# Mutating a nanobody against the dystonin calponin-homology domain

The target is the calponin-homology domain of human dystonin: MSAKERLLLWTQQATEGYAGIRCENFTTCWRDGKLFNAIIHKYRPDLIDMNTVAVQSNLANLEHAFYVAEKIGVIRLLDPEDVDVSSPDEKSVITYVSSLYDAFP

The starting nanobody, numbered sequentially along its chain, is: QVQLVESGGGVVQPGRSLRLSCAASGFTDDSIADGWYRQAPGKQRELVAYITNNFGFERYADSVKGRFTISRDNSKNTMYLQMNSLKPEDTAVYYCARSVRGRRGGMYWGQGTQVTVSS

The predicted pose of the binder on its target:
Amino acid sequence: MSAKERLLLWTQQATEGYAGIRCENFTTCWRDGKLFNAIIHKYRPDLIDMNTVAVQSNLANLEHAFYVAEKIGVIRLLDPEDVDVSSPDEKSVITYVSSLYDAFP
Amino acid sequence: QVQLVESGGGVVQPGRSLRLSCAASGFTDDSIADGWYRQAPGKQRELVAYITNNFGFERYADSVKGRFTISRDNSKNTMYLQMNSLKPEDTAVYYCARSVRGRRGGMYWGQGTQVTVSS
Repeated sequence: MSAKERLLLWTQQATEGYAGIRCENFTTCWRDGKLFNAIIHKYRPDLIDMNTVAVQSNLANLEHAFYVAEKIGVIRLLDPEDVDVSSPDEKSVITYVSSLYDAFP
Repeated sequence: QVQLVESGGGVVQPGRSLRLSCAASGFTDDSIADGWYRQAPGKQRELVAYITNNFGFERYADSVKGRFTISRDNSKNTMYLQMNSLKPEDTAVYYCARSVRGRRGGMYWGQGTQVTVSS
């Protein structure tokens, strides 16, 4: 498996059991910010309220995830406006998600 | 007593190349990522290049894409920035940085190395 495929598999495994989450790519599936928050919640449930995530706007979800991740060492490589678009840049999303992988055990 | 030490800066003519090195020592925690930043006089420090620890995915500032390459040699605890086709606009102090895991996140910085590109 390629590095990209291994990272996607990790994301799917980390978000297993989270309602309304579909993880099939490193572009459109990330637009609503729910995947970013679910990953952080998986490892740090004290930092994310998934009930709030379920009802917030895309931009609010994205900003919250990036803010929380920065506090635990993940540099803000993305702004919410880069991701809440019809075709987010795949390389940018992959690199950020790879940083999330490295932030958790 | 963690330490990052840059080397390899200097004065070069436009179009030439430099290779910066960043030696890391004293780190016992897992890193999230390593990067190179630069700061020109009167400007904010900006990300130049970034590489993630496990997968090695890279990201570059638009202004250096295709000219700069970040890499690392884990056996030497050293990361590199290969800078090709240098332009006067690349003149800055270059800093290596390491992000490590933590509740409040931690960035460690080197002291910086000057790169000057002038005719």

All structures and binding changes here are computed predictions, not measurements.

1. The candidate N54R/M107T is predicted to be damaging relative to the starting design, our template. In the binder's CDR2, Asn54 rests on target Tyr101 and makes a backbone hydrogen bond to target Asp102. Arginine keeps both, adding a salt bridge to Asp102 and hydrogen bonds to the target backbone at Tyr101 and Phe104. In CDR3, however, replacing Met107 with threonine gives up packing against target Ile75. That hydrophobic loss may outweigh the new bonds, though the pair cannot separate the effects.

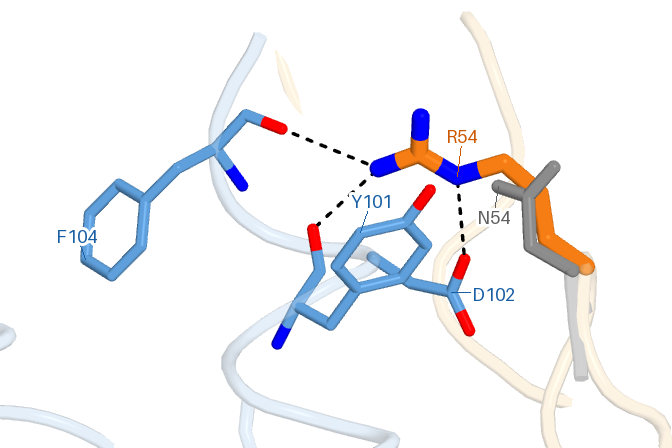
N54R beside target Tyr101, Asp102 and Phe104, with the old side chain gray, the new one orange and the target blue. Only one of the repeated predictions is pictured each time, with dashes for its possible hydrogen bonds; some don't hold up in repeat predictions, and the text doesn't count them.

2. N53S/E58Q/R104L/G105M brings a large predicted loss. In CDR2, Ser53 retains the backbone hydrogen bond to target Asp102, and position 58 still grazes target Thr95. The two CDR3 positions remain at the fringe, near target Lys71. Binder Phe57 trades target Thr95 for Lys4 and Leu7, but nothing here clearly explains so large a drop.

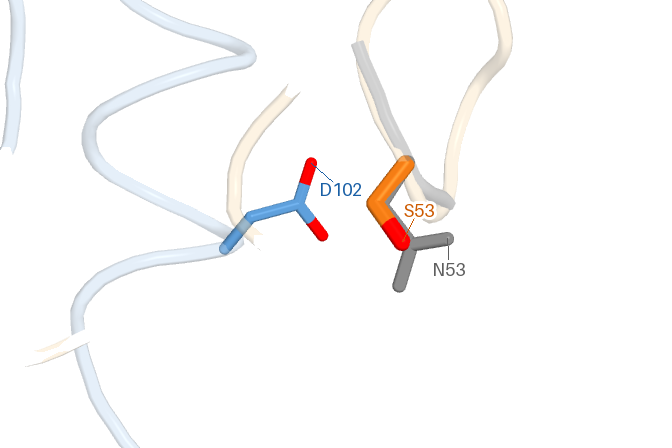
N53S beside target Asp102.

3. N54R/E58T is computed to be favorable and becomes the template. Binder Arg54 again pairs its positive charge with target Asp102 and reaches the backbone of Tyr101 and Phe104. Binder Thr58, like the glutamate before it, only brushes target Thr95. The arginine's bonds are a plausible source of the gain, now that binder Met107 is intact, but neither mutation is tested alone.

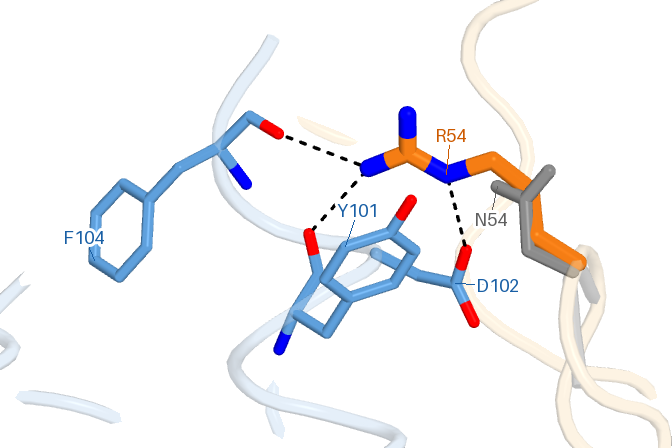
N54R with target Tyr101, Asp102 and Phe104.

4. N53G/G106I is predicted to be strongly damaging. Binder Gly53 keeps the backbone bond to target Asp102, while Ile106 in CDR3 loses glycine's faint contact with target Gly73. Binder Arg59 leaves the backbone of target Leu77 for Lys91 and Ser92. Adding one glycine and removing another could alter how the loops sit.

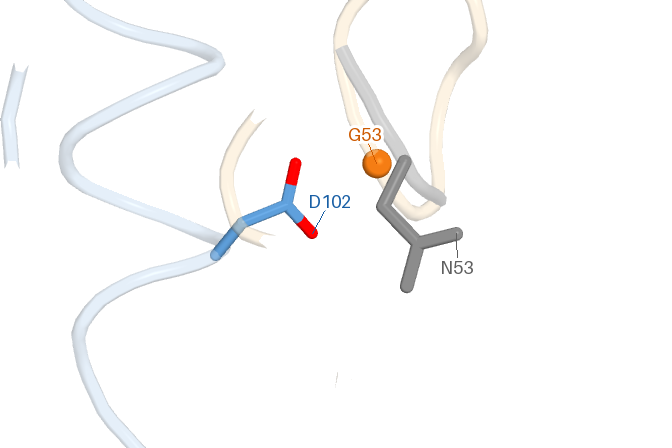
N53G beside target Asp102.

5. For F55G/G102S, the predicted loss is large. The template's Phe55, in CDR2, lies against target Ala3, Arg6, Leu7 and Tyr101, all in helices, whereas Gly102 in CDR3 merely skims target Lys71 and Ile72. The candidate cannot be placed reliably on the target, so we have no new contacts to read. Stripping the ring from that largely nonpolar patch seems the likelier cause.

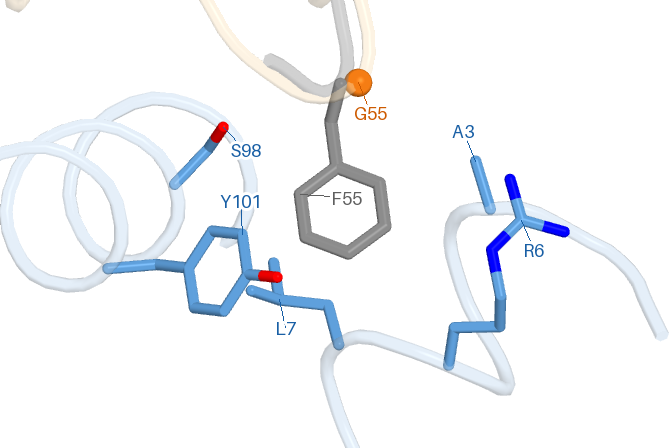
F55G with target Ala3, Arg6, Leu7, Ser98 and Tyr101.

6. S99P/R103P/R104D/M107I is predicted to be advantageous, and all four CDR3 mutations enter the template. Binder Ser99 only grazes target Gly73, but its replacement, proline, sets a nonpolar ring against target Ile75. Binder Ile107 touches that isoleucine more lightly than methionine does, and Pro103 and Asp104 make no lasting contact. Binder Phe57 also regains target Thr95. Proline may take over the covering of Ile75 while stiffening the loop, although the credit belongs to the set.

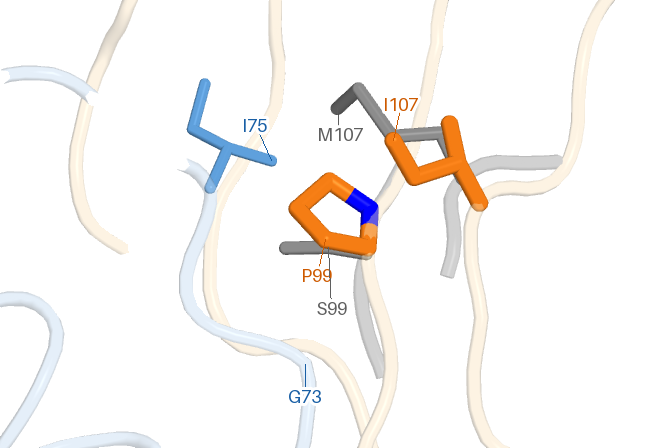
S99P/M107I near target Gly73 and Ile75.

7. N53G/G102T is computed to be highly unfavorable. The backbone bond from binder position 53 to target Asp102 survives, and Thr102 in CDR3 comes into light contact with target Lys71 and Ile72. The notable loss is in CDR1, where Ile32 comes off target Gly73, Ser99 and Asp102. Perhaps the Asn53 side chain helps support the neighboring loop in this setting.

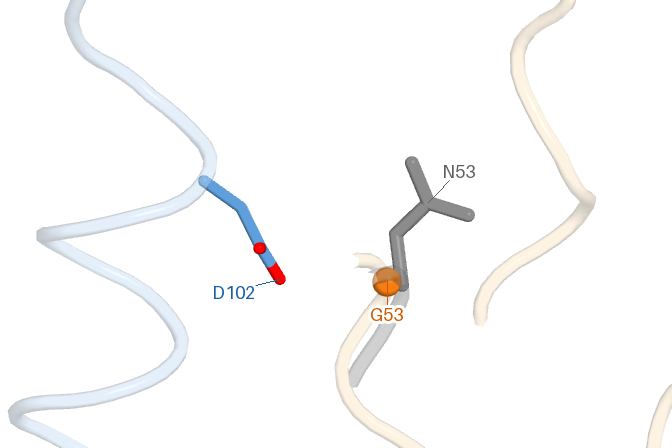
N53G and target Asp102.

8. A33G/G102T is predicted to be tolerated, with essentially no change, so the template stays. Neither position, in CDR1 and CDR3 respectively, holds onto the target before or after. Binder Tyr50 loses its hydrogen bond to target Ser99, while binder Thr52 gains packing there, among other shifts that may cancel. This points toward N53G as the trouble in the previous candidate.

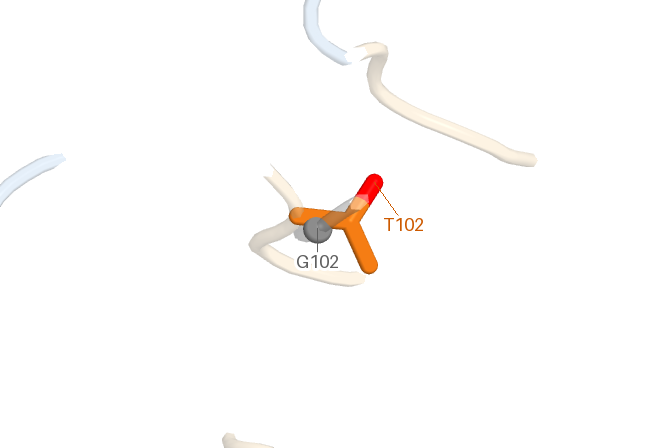
G102T, with no target residue near enough to draw.

9. With D30P/N53G comes a large predicted loss. Position 30 in CDR1 has no stable target contact as aspartate or proline, and binder Gly53 keeps its backbone bond. Once more, binder Ile32 loses its packing on target Gly73, Ser99 and Asp102. New contacts, including framework Tyr37 against target Ile75, apparently do not compensate.

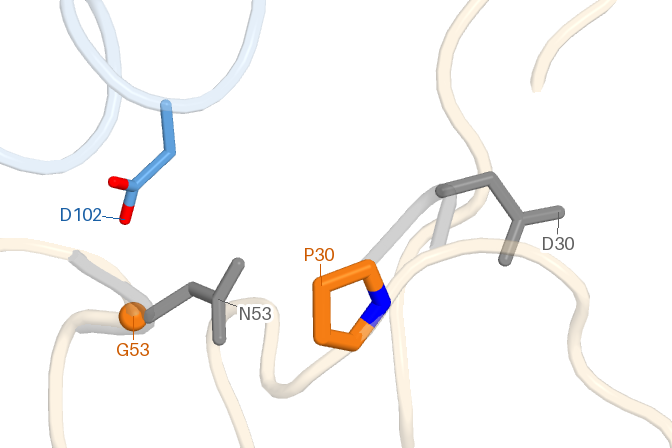
D30P/N53G with target Asp102.

10. S31P/N53G is predicted to be severely damaging. Pro31 in CDR1 grazes target Asp102 as serine does, and binder Gly53 still bonds to it. Elsewhere, target Thr95 loses both the packing of binder Phe57 and a backbone hydrogen bond that Thr58 makes in the current template. Binder Arg101 also leaves target Ala103. Other contacts form, so the damage may reflect a less suitable seating of the loops.

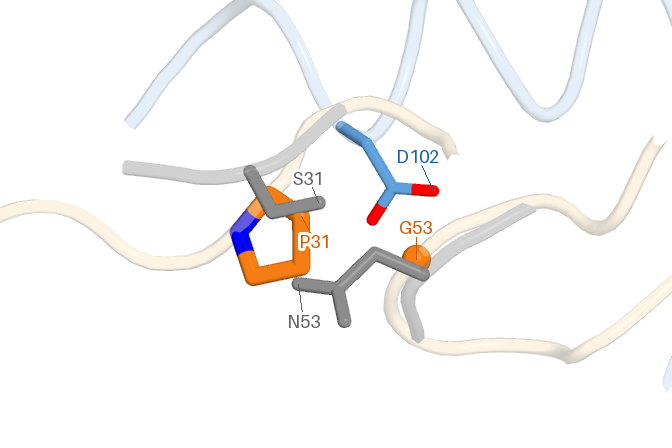
S31P/N53G with target Asp102.

11. N53G/F55L/P99A/G106I is computed to be about neutral and is not carried forward. Binder Leu55 keeps target Ala3, Leu7 and Tyr101 but lets go of Arg6, and binder Ala99 gives up proline's packing on target Ile75. Binder Gly53 keeps its bond, and Ile106 makes no stable contact. New hydrogen bonds, from binder Arg101 to the backbone of target Phe104 and from the backbone of binder Pro103 to target Arg44, may offset the losses. Glycine at 53 can evidently be accommodated in some combinations.

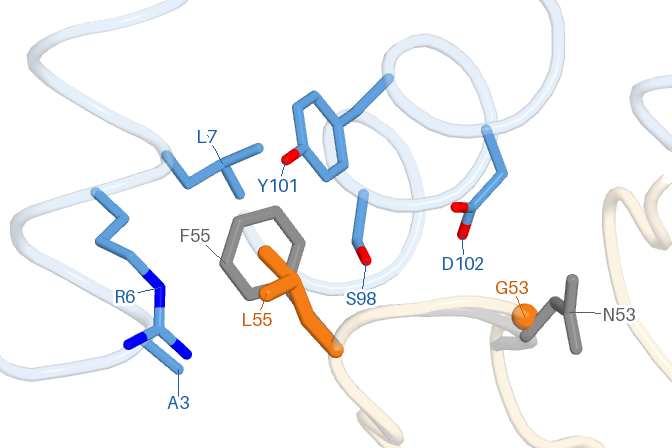
N53G/F55L with target Ala3, Arg6, Leu7, Tyr101 and Asp102.

12. F55L/P99A gives a predicted loss. Binder Leu55 now packs only against target Leu7 and Tyr101, and Ala99 scarcely reaches target Ile75. Binder Phe57 and Arg101 lose target Thr95 and Ala103, respectively. Thinner packing is a reasonable explanation. Notice that the previous candidate fares better with N53G/G106I added, the very pair predicted to be damaging in candidate 4, so these effects do not simply add up.

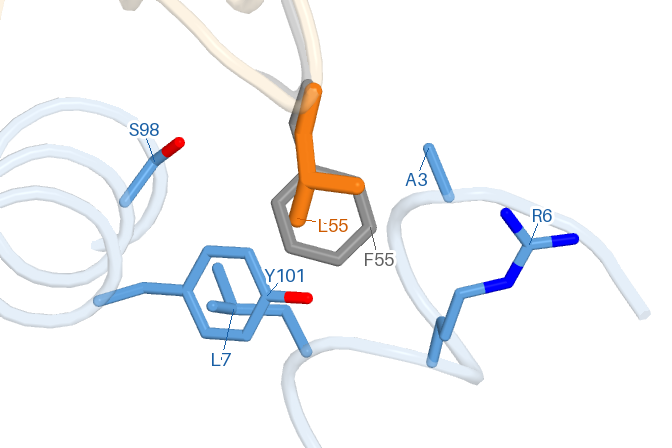
F55L with target Ala3, Arg6, Leu7, Ser98 and Tyr101.

13. T52S/N53Y/P99Y/R101V is computed to be very unfavorable. All four positions engage the target in the template: Thr52 and Asn53 hydrogen-bond to target Ser98 and Asp102, Pro99 covers target Ile75, and Arg101 bonds to the backbone of target Asp102 while lying on Ala103. No trustworthy bound arrangement emerges for the candidate. The tyrosines may crowd the interface, and valine lacks arginine's reach, but we cannot single out a cause.

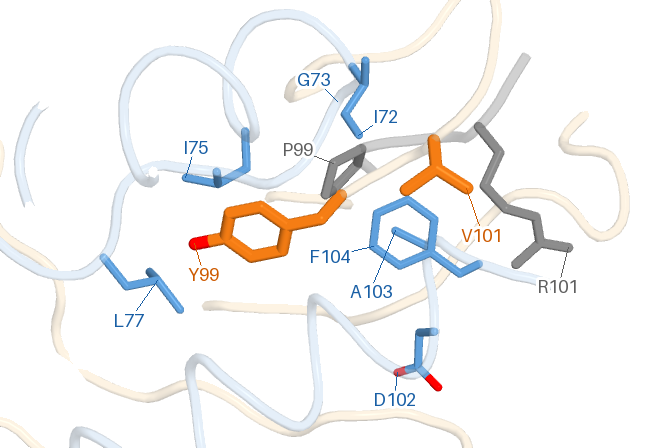
P99Y/R101V among target Ile72, Gly73, Ile75, Leu77, Asp102, Ala103 and Phe104.

14. T52N/T58E/P99M/R101W is predicted to be heavily damaging. It replaces the binder threonines that bond to target Ser98 and Thr95, the proline on target Ile75 and the arginine beside target Asp102. The modelled complex is too uncertain to show what the new side chains do. Their added bulk may be hard to fit, though that is only an inference.

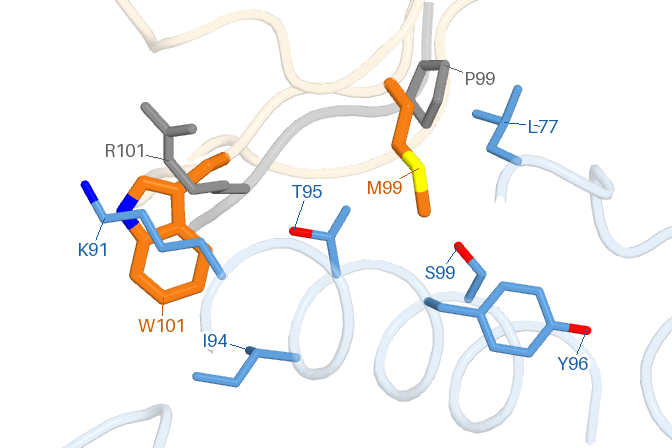
P99M/R101W near target Leu77, Lys91, Ile94, Thr95, Tyr96 and Ser99, with the old binder laid onto the new pose.

15. S31I/F55L yields a slight predicted gain and becomes the template. Ile31 in CDR1 just brushes target Asp102, as serine does. Binder Leu55 holds target Leu7 and Tyr101 while releasing Ala3 and Arg6, and binder Phe57 picks up target Lys4. These contacts do not clearly explain the gain. They do suggest that leucine can suffice at 55, and the outcome casts suspicion on P99A in candidate 12.

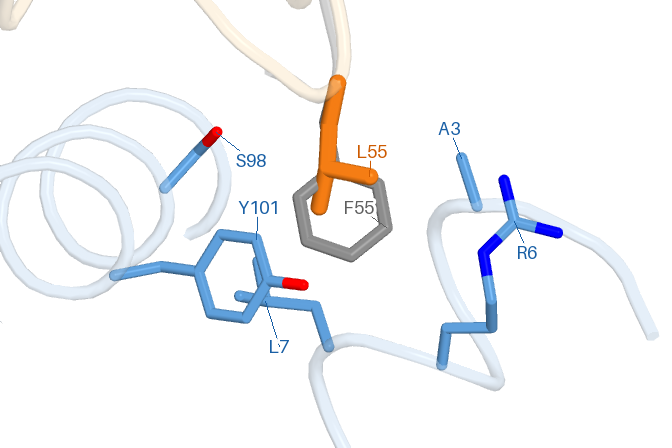
F55L beside target Ala3, Arg6, Leu7, Ser98 and Tyr101.

The best design carries S31I/N54R/F55L/E58T/S99P/R103P/R104D/M107I, with a large predicted gain over the start and a confidently modelled interface. Its sequence is: QVQLVESGGGVVQPGRSLRLSCAASGFTDDIIADGWYRQAPGKQRELVAYITNRLGFTRYADSVKGRFTISRDNSKNTMYLQMNSLKPEDTAVYYCARPVRGPDGGIYWGQGTQVTVSS

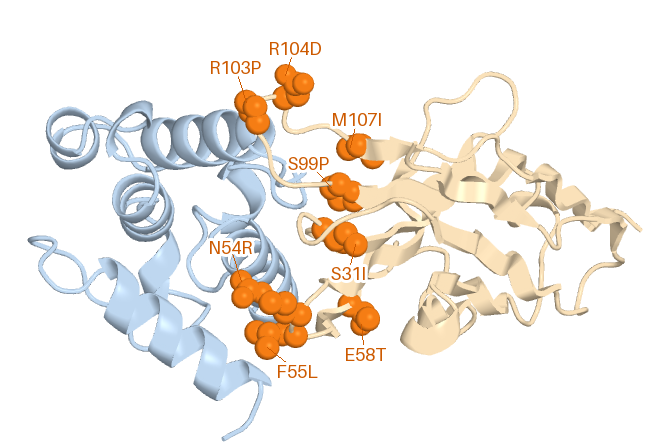
The whole final complex, with the target pale blue, the binder pale orange and side chains that differ from the start as orange spheres.

So what does this target want? The predictions favor an interface led by the binder's CDR2. Aromatic Tyr50 lies on target Ile75, Leu77 and Thr95, and Phe57 spans the helical surface around target Ala3 and Ile94. Binder Thr52, Thr58 and Arg59 supply hydrogen bonds, arginine at 54 pairs with target Asp102, and leucine or phenylalanine at 55 covers target Leu7 and Tyr101. Around this core, the predictions favor keeping binder Ile32 and Arg101 against target Asp102 and Ala103, with nonpolar residues such as Pro99 and Ile107 on target Ile75.

They disfavor combinations that strip the side chain from binder position 55, thin the packing on target Ile75, or put bulky residues at binder position 99 while replacing Thr52 and Arg101. They also favor keeping binder Asn53: although it bonds through its backbone, all but one of the candidates that replace it show a large predicted loss.